Client: The target is a TetR/AcrR family transcriptional regulator: MKEQLILSMLTLASEQGLGNVSLSRLASENGISKATIFHHFAGRADLIEEMFAYCHRLAIKRMGTIDLEGSAEEVLLRALAHWSELYETEPLYSFYRIVEQESWTDEHARTIKQTLDEMLIAQSSVLIEHLDERRKMRIDDLELAIETFSATIARHLVRTLLTDEDIRYQAERFIRRFCNHYVPT

The starting design is a 66-residue minibinder: GELERKRRELTQLTPVHIFYLGMSIQVIEHDAKEKGENDPAALQRKIDRFVAEQNAKLLKKLEAVL

Folding the sequences together gives this model.
């Protein structure tokens, strides 16, 4: 029941805004009373806190590993596909939309957004450092390359939350140009 | 307040750290395999050293928060 209510809240809030979904609406959508919700949660704030914790743990679990076989381009395109799948698949799709909506005004959502950004930077750092060390890329300023790559991908992933249009080809083109710029001699 | 912000920051640092370690260990293992390195004990020592170094860095960050 707790998990079901969390997932229902995610869907409603991602479409309507977190502040616009009442416990009465959540109860109605699930065919239960508000009293049943209070059996599982101390209140609306408690439900939202548990929702954020649930999705944060799930995001960490699903980020997983990326297959390192092949060329720099193959590895980075595979990473893009992996990250895109995380952003496009429920319940994380709804979660990322709520975090983007709420991060401007909610300190907890902002902290979560910062953590997710740091995880993307960490993944980018590990991948790009490995590719450079294995001479699959030739990079003079490693920190600049990592920052450029991670910032561009982060912007792309947020854009996928805002449109129904398939824009992945834009990030793929960036990755090909990024790899060509750093081609080993 | 300040204590609540510190608690959230501490909670945040641990998941990022664990994630970074897991991915980095896979890179270390992959690199050893590509190089044809077959000594499991040497590989484990390299991993243990890396983990110890990263945990020391985390402890310094936690001391700065506390």
């Amino acid at each position: 029941m707790k998990e079901q209510l969390i997932l229902s809240m995610l869907t409603l809030a991602s479409e309507q805004g977190l502040g616009n979904v009442s416990l009465s609406r959540l109860a109605s959508e699930n065919g239960i009373s508000k009293a049943t919700i209070f059996h599982h949660f101390a209140g609306r704030a408690d439900l939202i806190e548990e929702m954020f914790a649930y999705c944060h743990r799930l995001a960490i679990k699903r980020m997983g590993t990326i297959d390192l076989e092949g060329s720099a381009e193959e590895v980075l395109l595979r990473a893009l596909a992996h990250w895109s799948e995380l952003y496009e698949t429920e319940p994380l799709y709804s979660f990322y939309r709520i975090v983007e909506q709420e991060s401007w005004t909610d300190e907890h959502a902002r902290t979560i957004k910062q953590t997710l950004d740091e995880m993307l930077i960490a993944q980018s750092s590990v991948l790009i450092e490995h590719l450079d060390e294995r001479r699959k890329m030739r990079i003079d300023d490693l920190e600049l390359a990592i920052e450029t790559f991670s910032a561009t991908i982060a912007r792309h992933l947020v854009r996928t939350l805002l449109t129904d249009e398939d824009i992945r080809y834009q990030a793929e083109r960036f990755i090909r140009r990024f790899c060509n710029h750093y081609v080993p001699t | 307040g300040e204590l609540e912000r510190k608690r959230r920051e501490l909670t945040q640092l641990t998941p990022v750290h664990i994630f970074y370690l897991g991915m980095s260990i896979q890179v270390i293992e992959h690199d050893a395999k590509e190089k044809g390195e077959n000594d499991p004990a040497a590989l484990q020592r390299k991993i243990d050293r890396f983990v110890a170094e990263q945990n020391a860095k985390l402890l310094k960050k936690l001391e700065a928060v506390l």

Where do they meet?

Consultant: The binder's first helix lies across a mostly helical site. Its early part meets target E107, T111 and T115, its middle covers the hydrophobic target residues M119, V126 and L127, and its far end reaches target H130, R134 and K136. All structures and binding changes here are computed, not measured. Each variant is compared with the incumbent, the best design so far.

Client: Is predicted binding better after V27->Y with E34->W, or not?

Consultant: Not. It's predicted to be worse. Binder V27 nestles against target L68, V126 and H130, while binder E34 forms salt bridges with target R134 and K136. The variant has no reliable modelled placement. Crowding and lost charge pairing are both plausible, but the pair doesn't separate them.

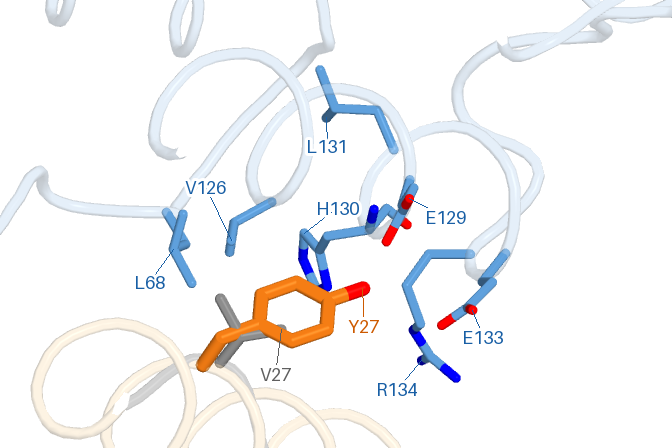
V27->Y overlaid on the incumbent's pose near target L68, V126 and H130, with the old side chain gray, the new one orange and target residues blue. Throughout, dashed lines are the polar contacts of just the one model drawn; some don't hold up in repeat predictions, and the text doesn't count them.

Client: How does the R8->H variant stack up against the incumbent?

Consultant: Roughly level in predicted binding, so the incumbent stays. Arginine forms a salt bridge with target E107, whereas histidine simply rests against it. That suggests the bridge contributes little.

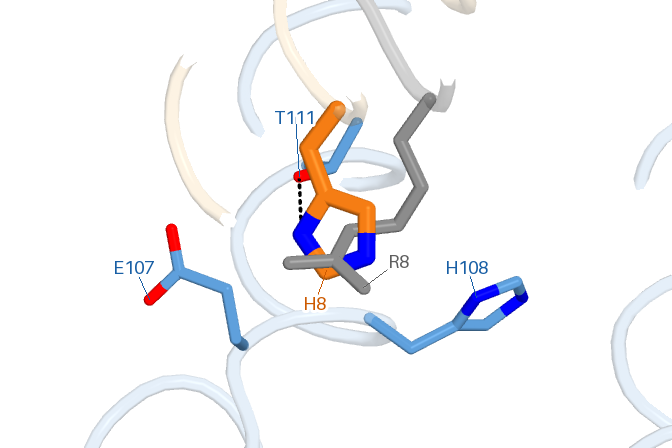
R8->H beside target E107, H108 and T111.

Client: Imagine a version differing only by K35->Y. How would its affinity compare?

Consultant: Comparable, by prediction, and it isn't kept. Tyrosine replaces a positive charge near target R134 with a hydrogen bond to it. However, binder E34 loses its bridge to that arginine, and binder Q12 its hydrogen bond to target T115. The gains and losses may cancel.

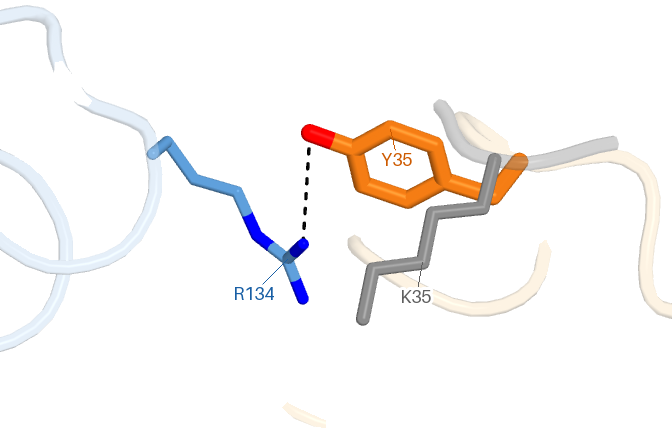
K35->Y beside target R134.

Client: Is V16->N tolerated without loss of affinity?

Consultant: No, predicted affinity falls. Valine sits against target M119, and the asparagine variant can't be placed with confidence. A polar amide probably pays to shed water there without finding a hydrogen-bond partner.

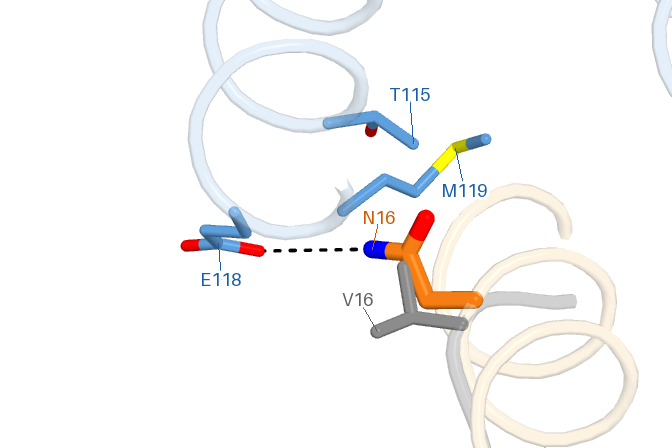
V16->N near target T115, E118 and M119.

Client: Is binding better after D31->A?

Consultant: No, it's modelled as worse. Aspartate pairs with target R134, which alanine's methyl group cannot do. The new contacts are uncertain, but losing that salt bridge is a likely cost.

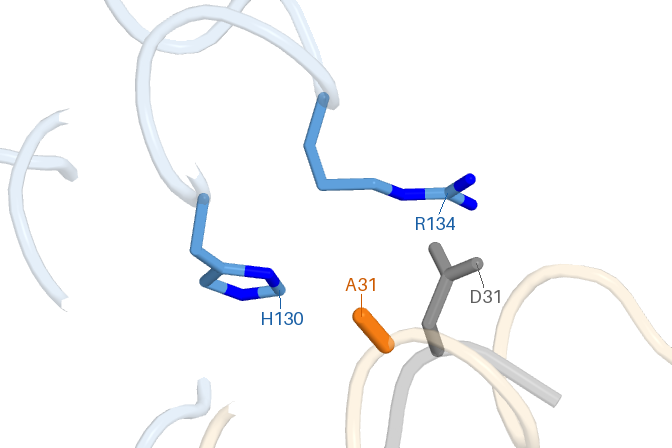
D31->A near target H130 and R134.

Client: Where does V27->M stand against the incumbent?

Consultant: Behind it on predicted binding, with no dependable pose. This time binder V27 changes alone. Methionine is still hydrophobic, so the space among target L68, V126 and H130 seems to prefer something compact, which would fit the tyrosine result too.

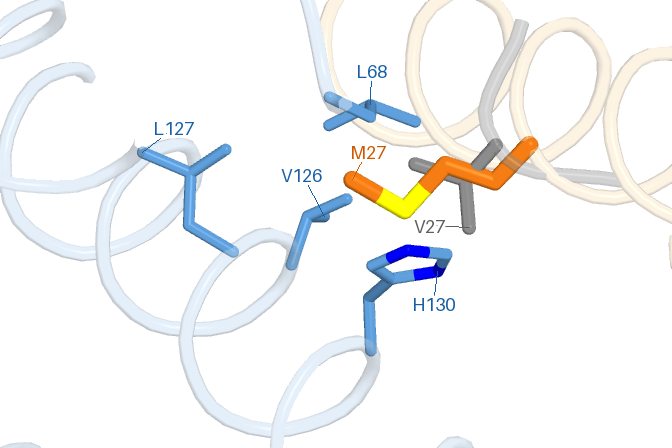
V27->M among target L68, V126, L127 and H130.

Client: Suppose the only differences are R8->M and E34->D. How would affinity compare?

Consultant: It's predicted to be roughly unchanged, so neither is carried forward. Methionine gives up the bridge to target E107 and leans on target H108 and T111, while binder R5 picks up contact with that glutamate. The shorter binder D34 still pairs with target R134, losing both the bridge to target K136 and the like-charge approach to target E69. These look like even trades.

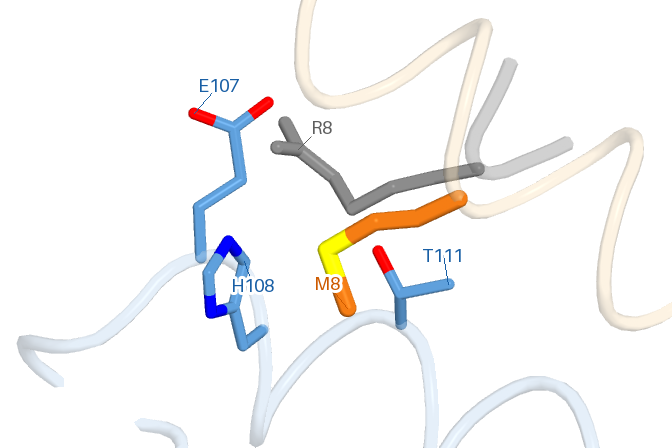
R8->M beside target E107, H108 and T111.

Client: Are M23->Y and S24->V tolerated together?

Consultant: No, computed affinity is lost. Binder M23 lies against target Q123, V126 and L127, whereas binder S24 only grazes that valine. The variant finds no convincing arrangement. A rigid ring may fit poorly where flexible methionine sits, though either mutation could be responsible.

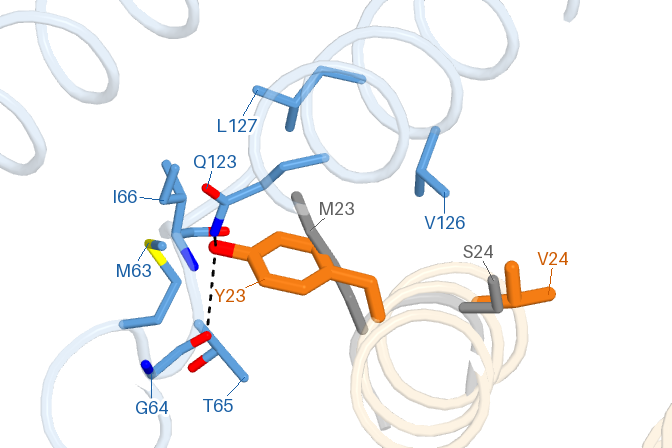
M23->Y and S24->V near target I66, Q123, V126 and L127.

Client: Does H30->K improve binding, or not?

Consultant: It doesn't; the prediction is worse. Histidine rests on the target's loop at L68 and E69. Lysine might seem a natural partner for that glutamate, but no trustworthy pose emerges. The ring's flat packing surface may matter more than added charge.

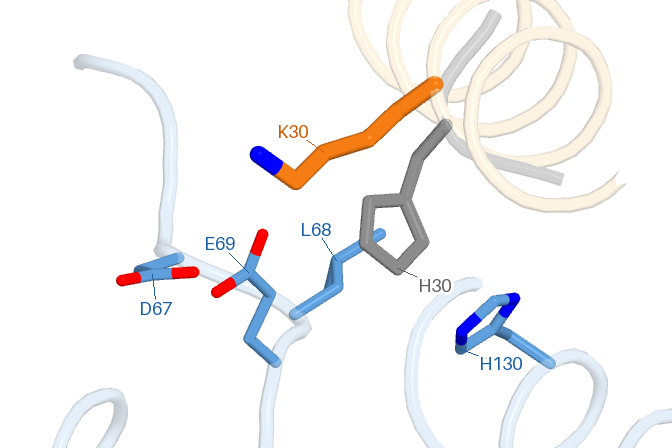
H30->K near target D67, L68 and E69.

Client: How does D31->T stack up?

Consultant: Behind the incumbent in modelled binding, with its placement unresolved. Threonine is polar, but it cannot replace aspartate's salt bridge to target R134. Together with alanine, it suggests that small neutral side chains serve this position poorly.

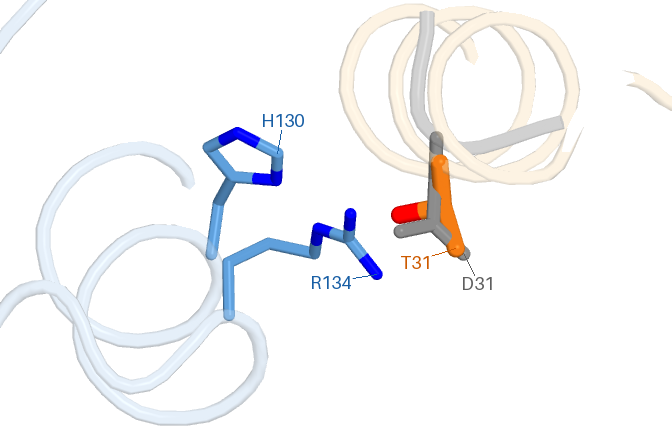
D31->T overlaid on the incumbent's pose near target H130 and R134.

Client: Picture the incumbent with just Q12->R and F19->S. How would its affinity compare?

Consultant: Far higher, by prediction, and this variant becomes the incumbent. Binder Q12 touches target T111 and hydrogen-bonds to T115; arginine instead lies along target Q114 and T115 and forms a salt bridge with E118. At binder position 19, serine retains phenylalanine's contacts with target M63 and M119 and turns plain contact with target Q123 into a hydrogen bond.

Nearby, binder P15 now meets target T115, and binder Q26 hydrogen-bonds to the backbone of target G64 and I66. Removing the bulky ring may let the helix settle closer, but neither mutation can be credited alone.

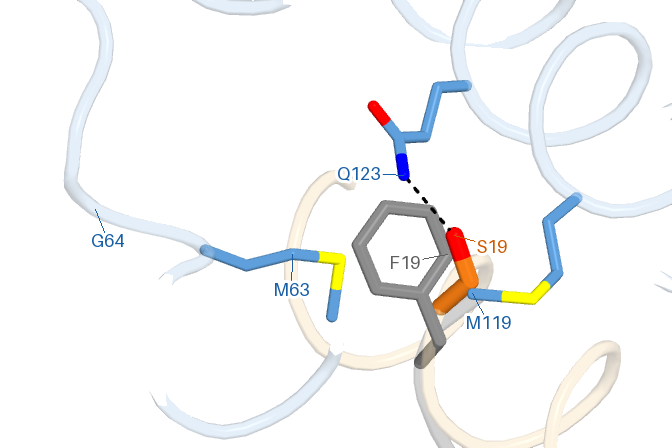
F19->S among target M63, G64, M119 and Q123.

Client: Does that incumbent tolerate M23->I with N38->D?

Consultant: No, predicted affinity drops sharply, and the variant has no well-defined pose. Binder M23 contacts target I66, Q123, V126 and L127, while binder N38 sits in a loop without lasting target contact. Shorter, branched isoleucine may fail to reach where methionine does, though the loop mutation could contribute.

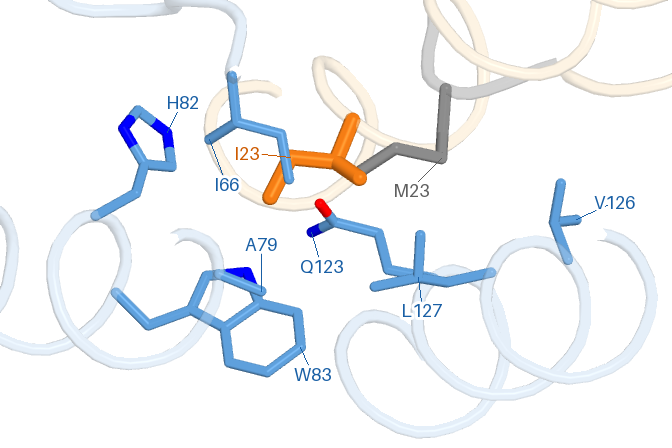
M23->I among target I66, Q123, V126 and L127.

Client: Is binding better after R7->K, or not?

Consultant: Not better; it's predicted to be about the same, so arginine stays. In the incumbent, binder R7 bridges to target E49, whereas lysine makes no persistent contact. This pairing near the helix's start appears dispensable.

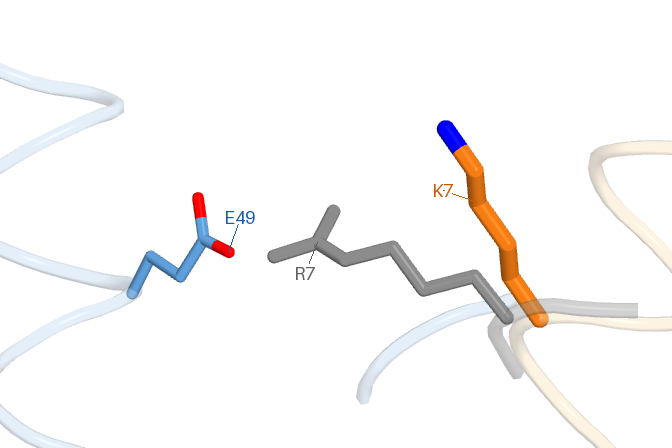
R7->K near target E49.

Client: How does P15->S fare against the incumbent?

Consultant: Far ahead on predicted binding, so it takes over. Proline touches target T115; serine instead hydrogen-bonds to target H56 and contacts I60. Binder R8 also gains contact with target H108, binder V27 with target V126, and binder E34 a bridge to target K136. Proline lacks the backbone NH that helices use for hydrogen bonding, so replacing it may improve the whole helix's seating as well as adding a polar contact.

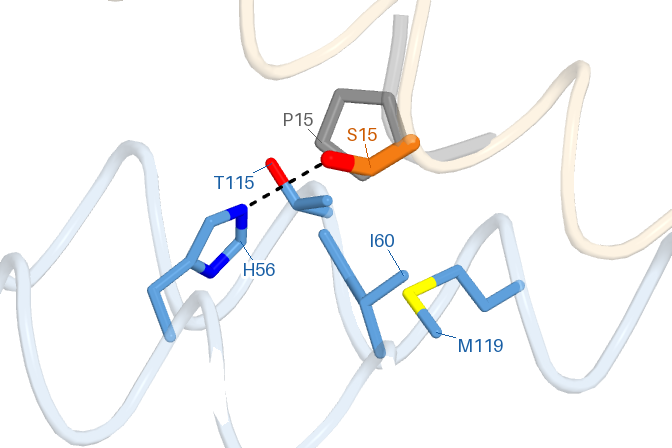
P15->S among target H56, I60, T115 and M119.

Client: Imagine adding only D31->E and K35->D. How would affinity compare?

Consultant: Higher, in the prediction, and both are kept. Binder E31 trades aspartate's salt bridge with target R134 for a hydrogen bond to target H130 and packing against both, although it approaches the like-charged target E133. Binder D35 now bridges to target R134, where lysine brought a like charge.

Binder H30 gains a hydrogen bond to the backbone of target L68, and binder E34 settles against target R134, away from E69. Binder M23 loses touch with target I66. The mutations may cooperate, one taking over the charge pairing as the other reaches further, but their shares are unknown.

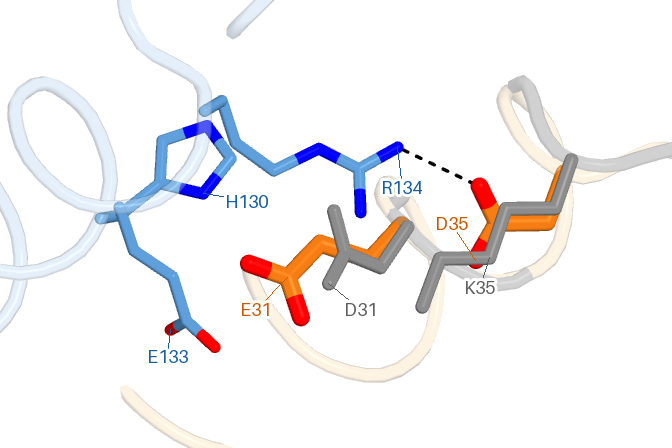
D31->E and K35->D near target H130, E133 and R134.

Client: Which design comes out best overall?

Consultant: The one carrying Q12->R, P15->S, F19->S, D31->E and K35->D. It is predicted to bind far better than the start, with a confidently modelled interface: GELERKRRELTRLTSVHISYLGMSIQVIEHEAKEDGENDPAALQRKIDRFVAEQNAKLLKKLEAVL

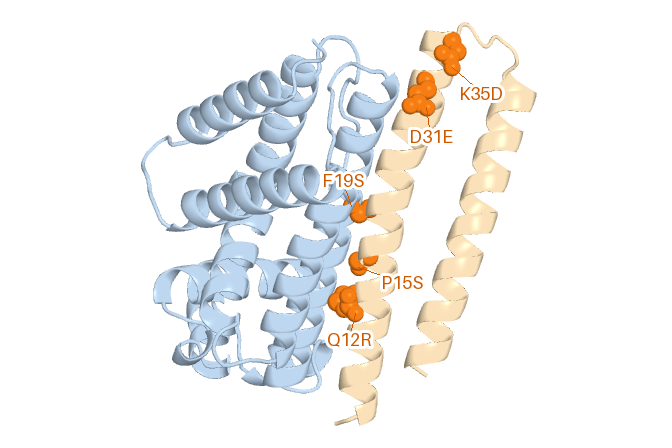
The whole final complex, with the target pale blue, the binder pale orange and side chains that differ from the start as orange spheres.

Client: So what does this target want from a binder?

Consultant: The predictions favor a helix with a closely fitted hydrophobic middle: flexible methionine at binder position 23 against target Q123, V126 and L127, and compact valine at binder positions 16 and 27. They favor small hydrogen-bonding residues at binder positions 15 and 19, facing target H56 and Q123, and arginine at 12 for target E118, though the evidence for 12 and 19 is joint. Binder Q26 and H30 hold the target's loop through its backbone. At the far end, they favor acidic residues at binder positions 31, 34 and 35, around target H130, R134 and K136.

Binder positions 7 and 8 appear forgiving. Elsewhere on the binder, the predictions argue against proline at 15, asparagine at 16, larger residues at 27, lysine at 30 and small neutral residues at 31. Replacing methionine at 23 also looks risky, although that rests on paired mutations.